Q: How does a binder grip a site that mixes greasy side chains with charged and polar ones, which need partners when they give up water? The target is 12257_t:CDS:1 from Glomeromycetes, possibly one domain of it.

Target: MPDIDLNFIIRGDGVDGIFTLSVDNGKSVEFLKNEIRTNQRNLNKFDLYKNFSQSNNALVSTLRNPVTPDERQGRLMVPQEKISEYFTVLDIHALRENPPYLPEDGEIGPINVIIYPSAE

Starting minibinder: SNISRQTFEYLFKAMLAIVKENVPGFDEEFVADLREEVKAEAEKSPSEEEWRAYLERKIEELQ

A model of the two together, with the target as the first chain:
Amino acid sequence: MPDIDLNFIIRGDGVDGIFTLSVDNGKSVEFLKNEIRTNQRNLNKFDLYKNFSQSNNALVSTLRNPVTPDERQGRLMVPQEKISEYFTVLDIHALRENPPYLPEDGEIGPINVIIYPSAE
Amino acid sequence: SNISRQTFEYLFKAMLAIVKENVPGFDEEFVADLREEVKAEAEKSPSEEEWRAYLERKIEELQ
Repeated sequence: MPDIDLNFIIRGDGVDGIFTLSVDNGKSVEFLKNEIRTNQRNLNKFDLYKNFSQSNNALVSTLRNPVTPDERQGRLMVPQEKISEYFTVLDIHALRENPPYLPEDGEIGPINVIIYPSAE
Repeated sequence: SNISRQTFEYLFKAMLAIVKENVPGFDEEFVADLREEVKAEAEKSPSEEEWRAYLERKIEELQ
């Protein structure tokens, strides 16, 4: 099975901070967190939340200035679960229909995963 | 609250891609009828989990 391409944002970053990783959705969320640590050397402890919002600018704004400060956007991705528990057949088709970016058009695709760094 | 238009279109495109292979007579009329039905469900203000569960059930129904 081919990897899926996912767009990530760290809470507090702007749209220019969105990055893409190719992942095997048969792997665990913990495996994905390790791949993120390799890519983002300053991240140590963090949680991943599956994003449902399809407006990148609205999400970035909400993450920077949340209406409810303790409320996290999206659905917590539990490290012991497979990525496929969160990116099912419906999501895989949505990703294919809405690719991570179209370089000729210059538009970055939707953010799929939110990274919430821990203070610990 | 209500499923946003962007979220609706994002997942509706995915639904169409899945069912296209299994629906004989897949045409503009089928898509318009399906869109109206799915939109009516979205207007009931389901949670994201309820919305996704509905779409997955609908996909199974059409196969």

A: It has to balance packing against polar pairing. All structures and binding effects here are computed, not measured. Each mutant is compared with the template, the best design so far.

Q: Binder Gln6, in helix 1, rests against target Gln54 and hydrogen-bonds to the Ser55 backbone. Is p.Gln6Lys a tighter or looser binder?

A: Neither; predicted affinity is about level, so the template stays. Lysine trades those contacts for a salt bridge to target Glu107, perhaps an even exchange.

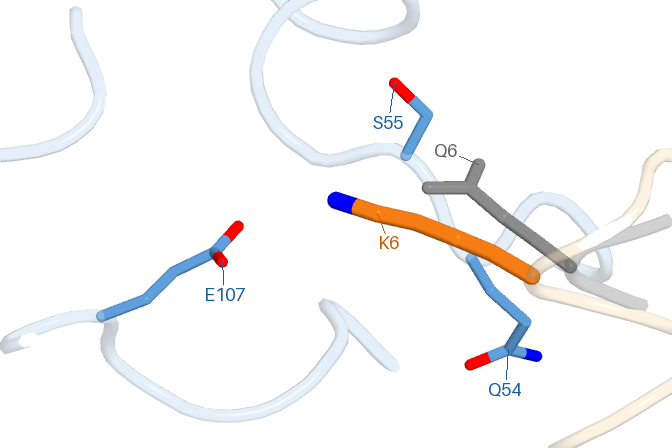
The p.Gln6Lys change, with the old side chain gray, the new one orange, and target Gln54, Ser55 and Glu107 blue. Only one of the repeated predictions is pictured each time, with dashes for its possible hydrogen bonds; the text counts only contacts that most of the models share.

Q: Binder Ala17, also in helix 1, touches target Glu97. How would p.Ala17Asn fare?

A: Likely worse than the template. The mutant cannot be placed reliably, but a larger, polar side chain may fit poorly here.

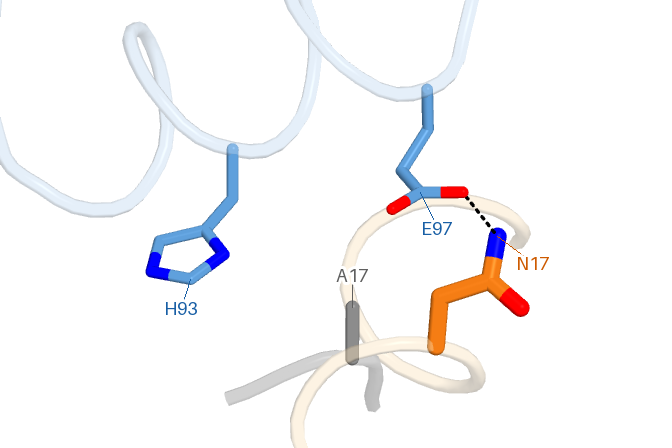
The p.Ala17Asn change with target His93 and Glu97.

Q: In helix 3, binder Glu48 lies against target Phe52. Does p.Glu48Gln favor binding or disfavor it?

A: It is predicted to disfavor it strongly, with no dependable pose. Glutamine keeps the shape, which suggests that the negative charge matters.

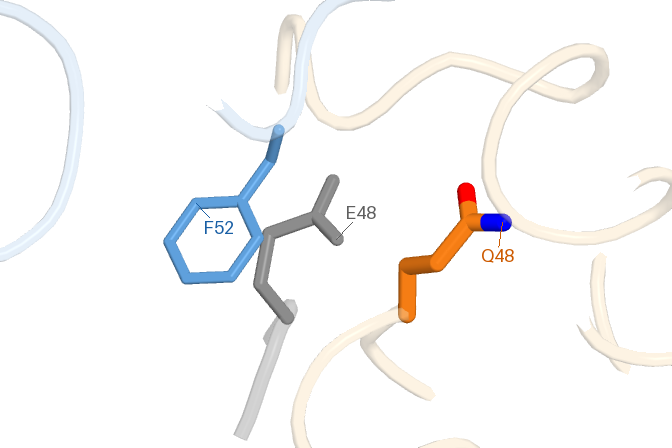
The p.Glu48Gln change beside target Phe52.

Q: Binder Ile18, in helix 1, meets target Leu90 and His93. Should p.Ile18His bind worse than the template?

A: Yes, the prediction is worse. The new contacts are uncertain, though a polar ring may cover the target's leucine less well.

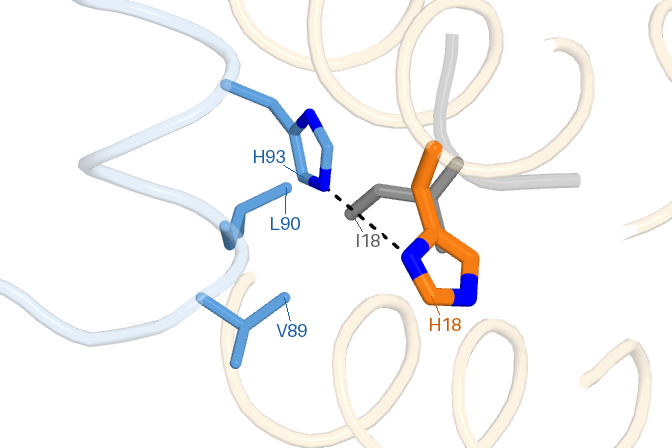
The p.Ile18His change with target Val89, Leu90 and His93.

Q: What happens to binding with p.Arg52Leu, in helix 3?

A: Binder Arg52 forms a salt bridge with target Asp91, leans on Phe52 and sits near the like-charged Lys50. With leucine, predicted binding deteriorates. No clear pose emerges, but leaving Asp91 without a polar partner is a plausible cost.

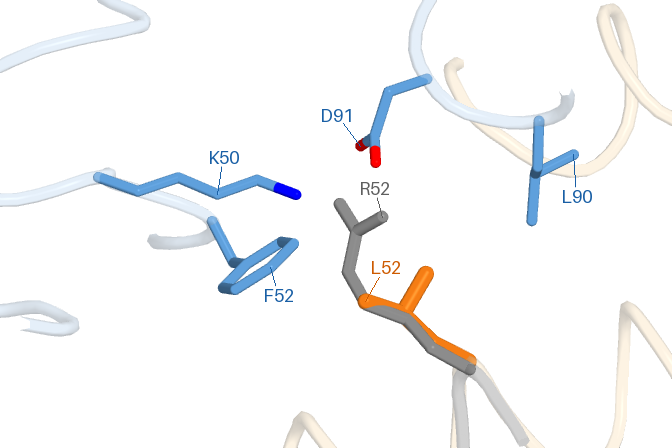
The p.Arg52Leu change among target Lys50, Phe52, Leu90 and Asp91.

Q: Binder Lys13, in helix 1, lies along target Glu97, hydrogen-bonding to its backbone and to Asn98. Does p.Lys13His gain or lose affinity?

A: It loses a great deal of predicted affinity. Its placement is unresolved; a ring may lack lysine's flexible reach and steady charge.

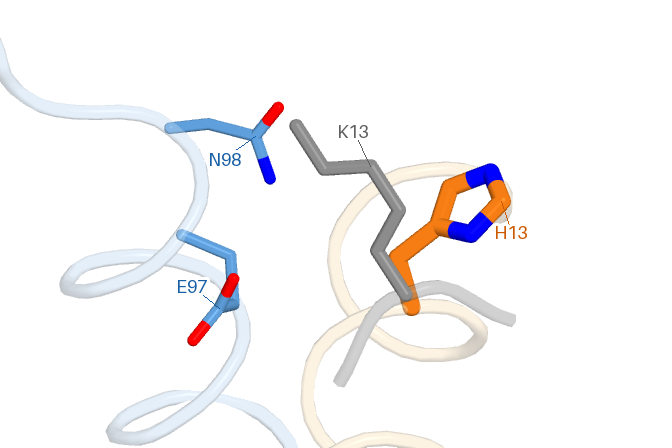
The p.Lys13His change with target Glu97 and Asn98.

Q: Next door, binder Ala14 presses on target His93 and Ala94. Is p.Ala14Gly tighter or looser?

A: Tighter, as modelled, and it becomes the template. Glycine only grazes target Leu90, His93 and Ala94, while binder Ala17 gains contact with His93. Binder Tyr10 loses target Gln54, and binder Lys13 loses its hold on target Glu97. Removing the methyl may let the helix settle differently, outweighing glycine's usual cost to a helix.

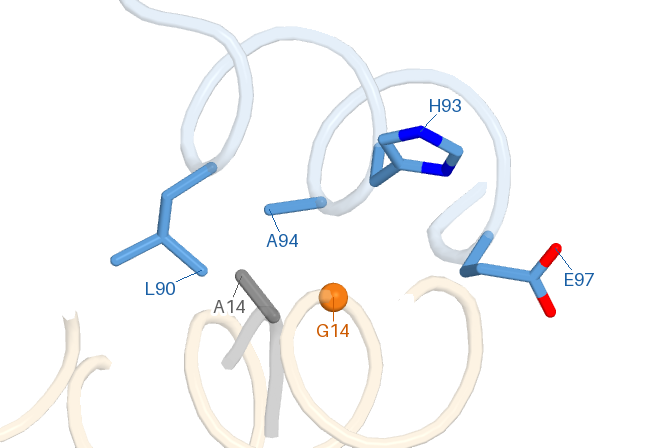
The p.Ala14Gly change with target Leu90, His93, Ala94 and Glu97.

Q: Binder Lys13 now only brushes target Glu97 and Asn98. How would p.Lys13Phe fare?

A: Likely far worse, with no trustworthy pose. Both rings fare badly here, so a flexible positive side chain may matter even when contact is light.

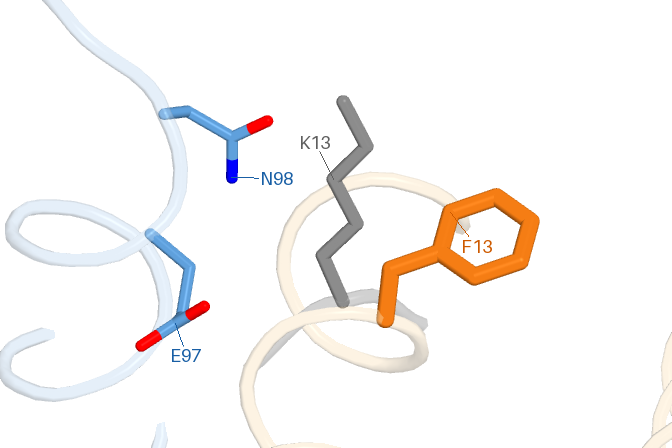
The p.Lys13Phe change with target Glu97 and Asn98.

Q: Binder Met15, in helix 1, just reaches target Leu90. Does p.Met15Val favor binding?

A: It strongly disfavors predicted binding and leaves the pose uncertain. So faint a contact hardly explains that; beta-branched valine might disturb the helix or the binder's core.

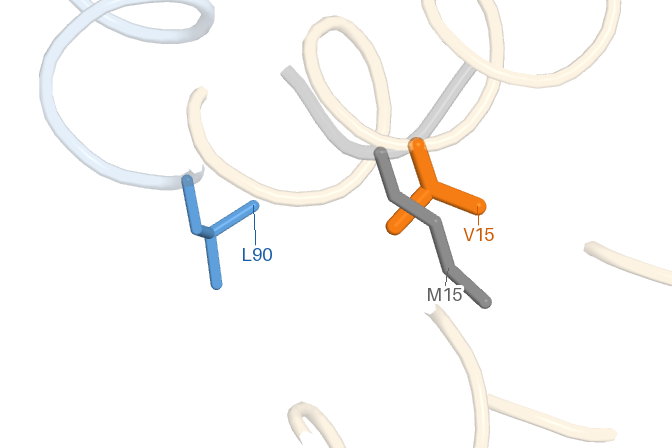
The p.Met15Val change near target Leu90.

Q: Binder Ile18 now nestles against target Val89, Leu90 and His93. Should p.Ile18Trp bind worse?

A: Yes, it is expected to. Tryptophan keeps Val89 and His93 but loses Leu90, which binder Glu56 and Ile59 pick up. Binder Ala17 and Glu48 lose target His93 and Phe52, respectively. The bulky ring seems to shift the interface.

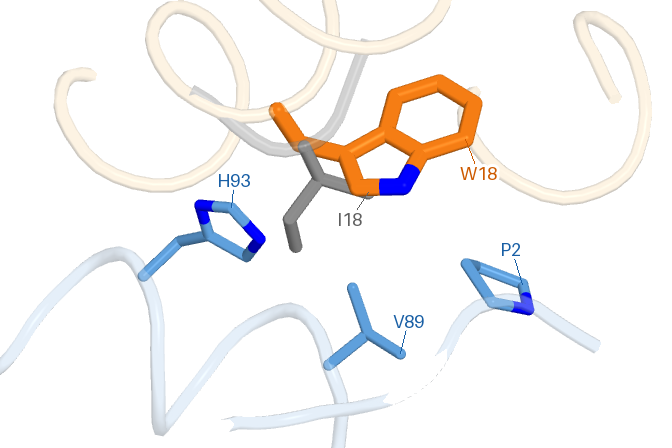
The p.Ile18Trp change with target Pro2, Val89 and His93.

Q: Binder Arg52 still pairs with target Asp91, close to Lys50. What happens with p.Arg52Gln?

A: Computed binding deteriorates sharply. The geometry is unclear, but polarity alone apparently cannot replace the salt bridge.

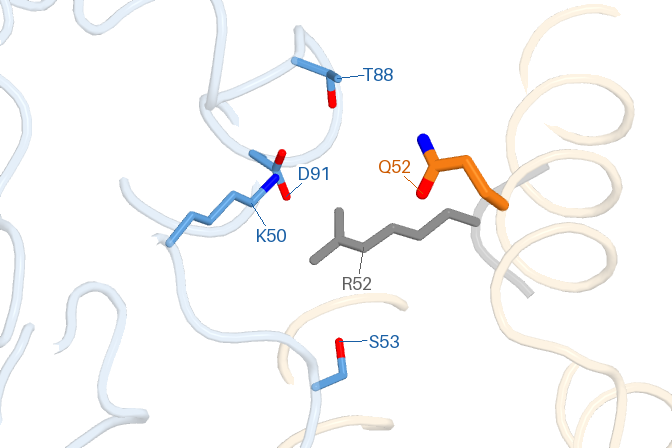
The p.Arg52Gln change with target Lys50, Ser53, Thr88 and Asp91.

Q: Starting from that same salt-bridged arginine, does p.Arg52His gain or lose affinity?

A: It gains predicted affinity and joins Gly14 in the template. Histidine hydrogen-bonds to target Lys50 and Asp91 and fits against Phe52, Leu90 and Asp91. Binder Thr7 gains a hydrogen bond to the target's Gln54 backbone, binder Tyr10 regains Gln54, and binder Glu49 meets Phe52. A largely neutral ring that both donates and accepts hydrogen bonds may suit these opposite charges. Leucine lacks such bonds, and glutamine lacks the rigid packing face.

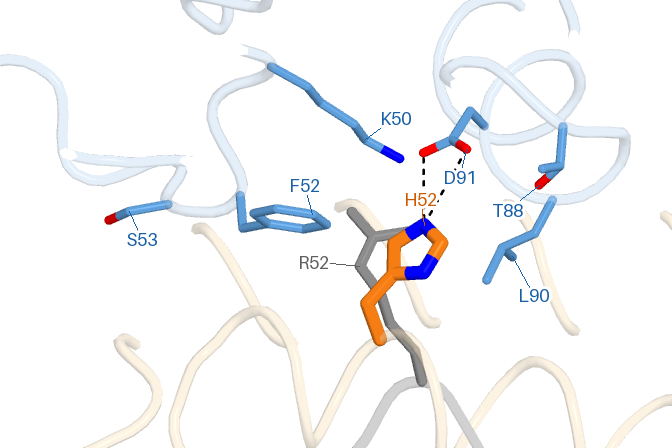
The p.Arg52His change among target Lys50, Phe52, Leu90 and Asp91.

Q: In this template, binder Gln6 touches target Gln54. Is p.Gln6Lys tighter or looser here?

A: Much looser, by prediction. Lysine finds no lasting partner. Binder Thr7 and Tyr10 lose target Gln54, and Tyr10 also loses target Pro110, although binder His52 gains target Thr88. The earlier bridge to target Glu107 is absent, which may be why a once harmless change is now costly.

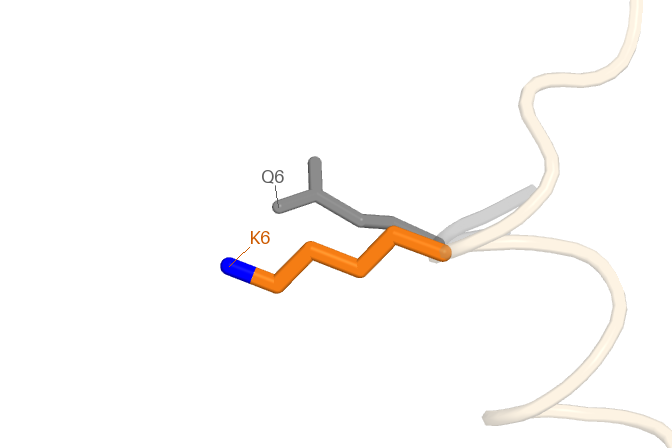
The p.Gln6Lys change in close-up.

Q: Binder Thr7, in helix 1, hydrogen-bonds to the backbone of target Gln54. How would p.Thr7Lys fare?

A: Likely far worse than the template. Lysine touches Gln54 but loses the bond, suggesting that threonine's short hydroxyl side chain suits this spot.

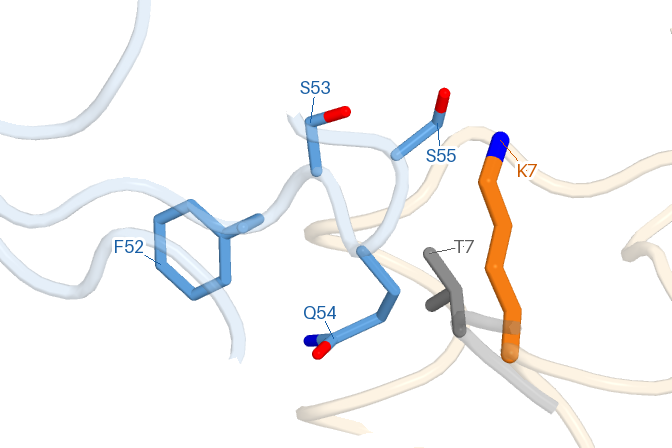
The p.Thr7Lys change with target Phe52, Ser53, Gln54 and Ser55.

Q: Binder Glu50, in helix 3, has no consistent contact with the target. Does p.Glu50Ala favor binding or disfavor it?

A: It favors predicted binding and enters the template. Alanine has no consistent partner either, so contacts do not explain the gain. It may steady the helix.

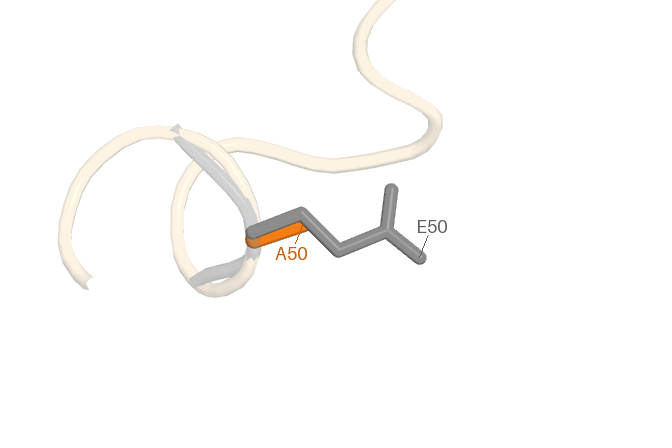
The p.Glu50Ala change in close-up.

Q: Binder Asp33, in helix 2, also lacks a regular target partner. Should p.Asp33Gly bind worse?

A: Yes, far worse in the prediction. Glycine finds no partner, and binder Gln6 loses target Gln54. Added flexibility might loosen the fold that supports the interface.

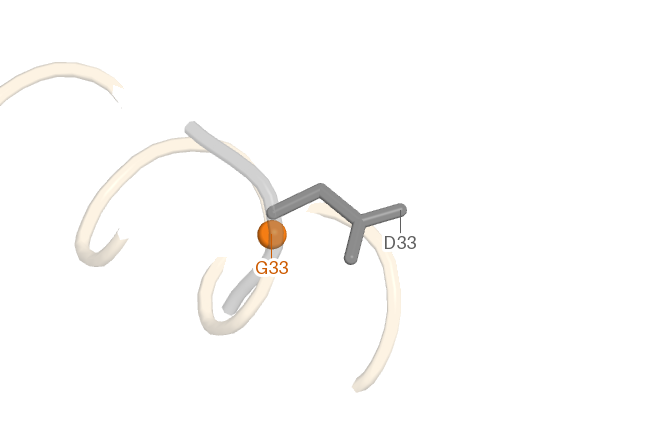
The p.Asp33Gly change in close-up.

Q: Which design comes out best overall?

A: The one carrying p.Ala14Gly, p.Glu50Ala and p.Arg52His. It is predicted to bind far better than the start, with a confidently modelled interface.

Final design: SNISRQTFEYLFKGMLAIVKENVPGFDEEFVADLREEVKAEAEKSPSEEAWHAYLERKIEELQ

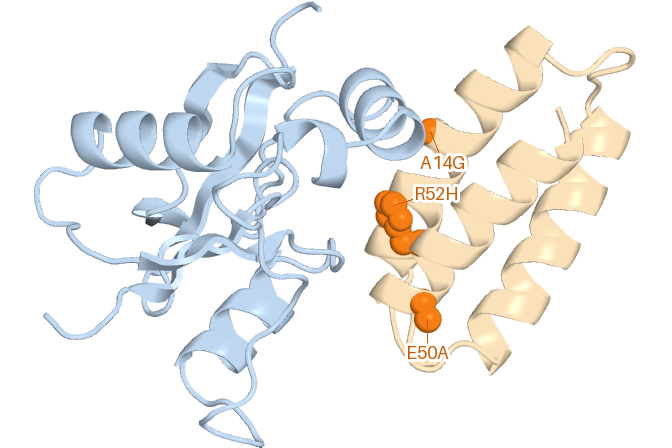
The final complex, with the target pale blue, the binder pale orange and the changed side chains as orange spheres.

Q: What does this target want from a binder?

A: The predictions favor aliphatic cover for target Leu90, supplied by binder Leu11, Ile18, Leu55 and Ile59, beside a histidine at binder position 52 that links target Lys50 and Asp91. They favor small residues at binder positions 14 and 17, facing the target helix around His93.

At the polar edges, binder Gln6, Thr7 and Tyr10 gather around target Gln54, with threonine bonding to its backbone. Acidic binder Glu48 meets target Phe52 and Ser53, and lysine is preferred to a ring at binder position 13. Away from firm contact, the predictions favor binder Met15 and Ala50.

They argue against lysine at binder positions 6 and 7, histidine or tryptophan at 18, leucine or glutamine at 52, and glycine at 33.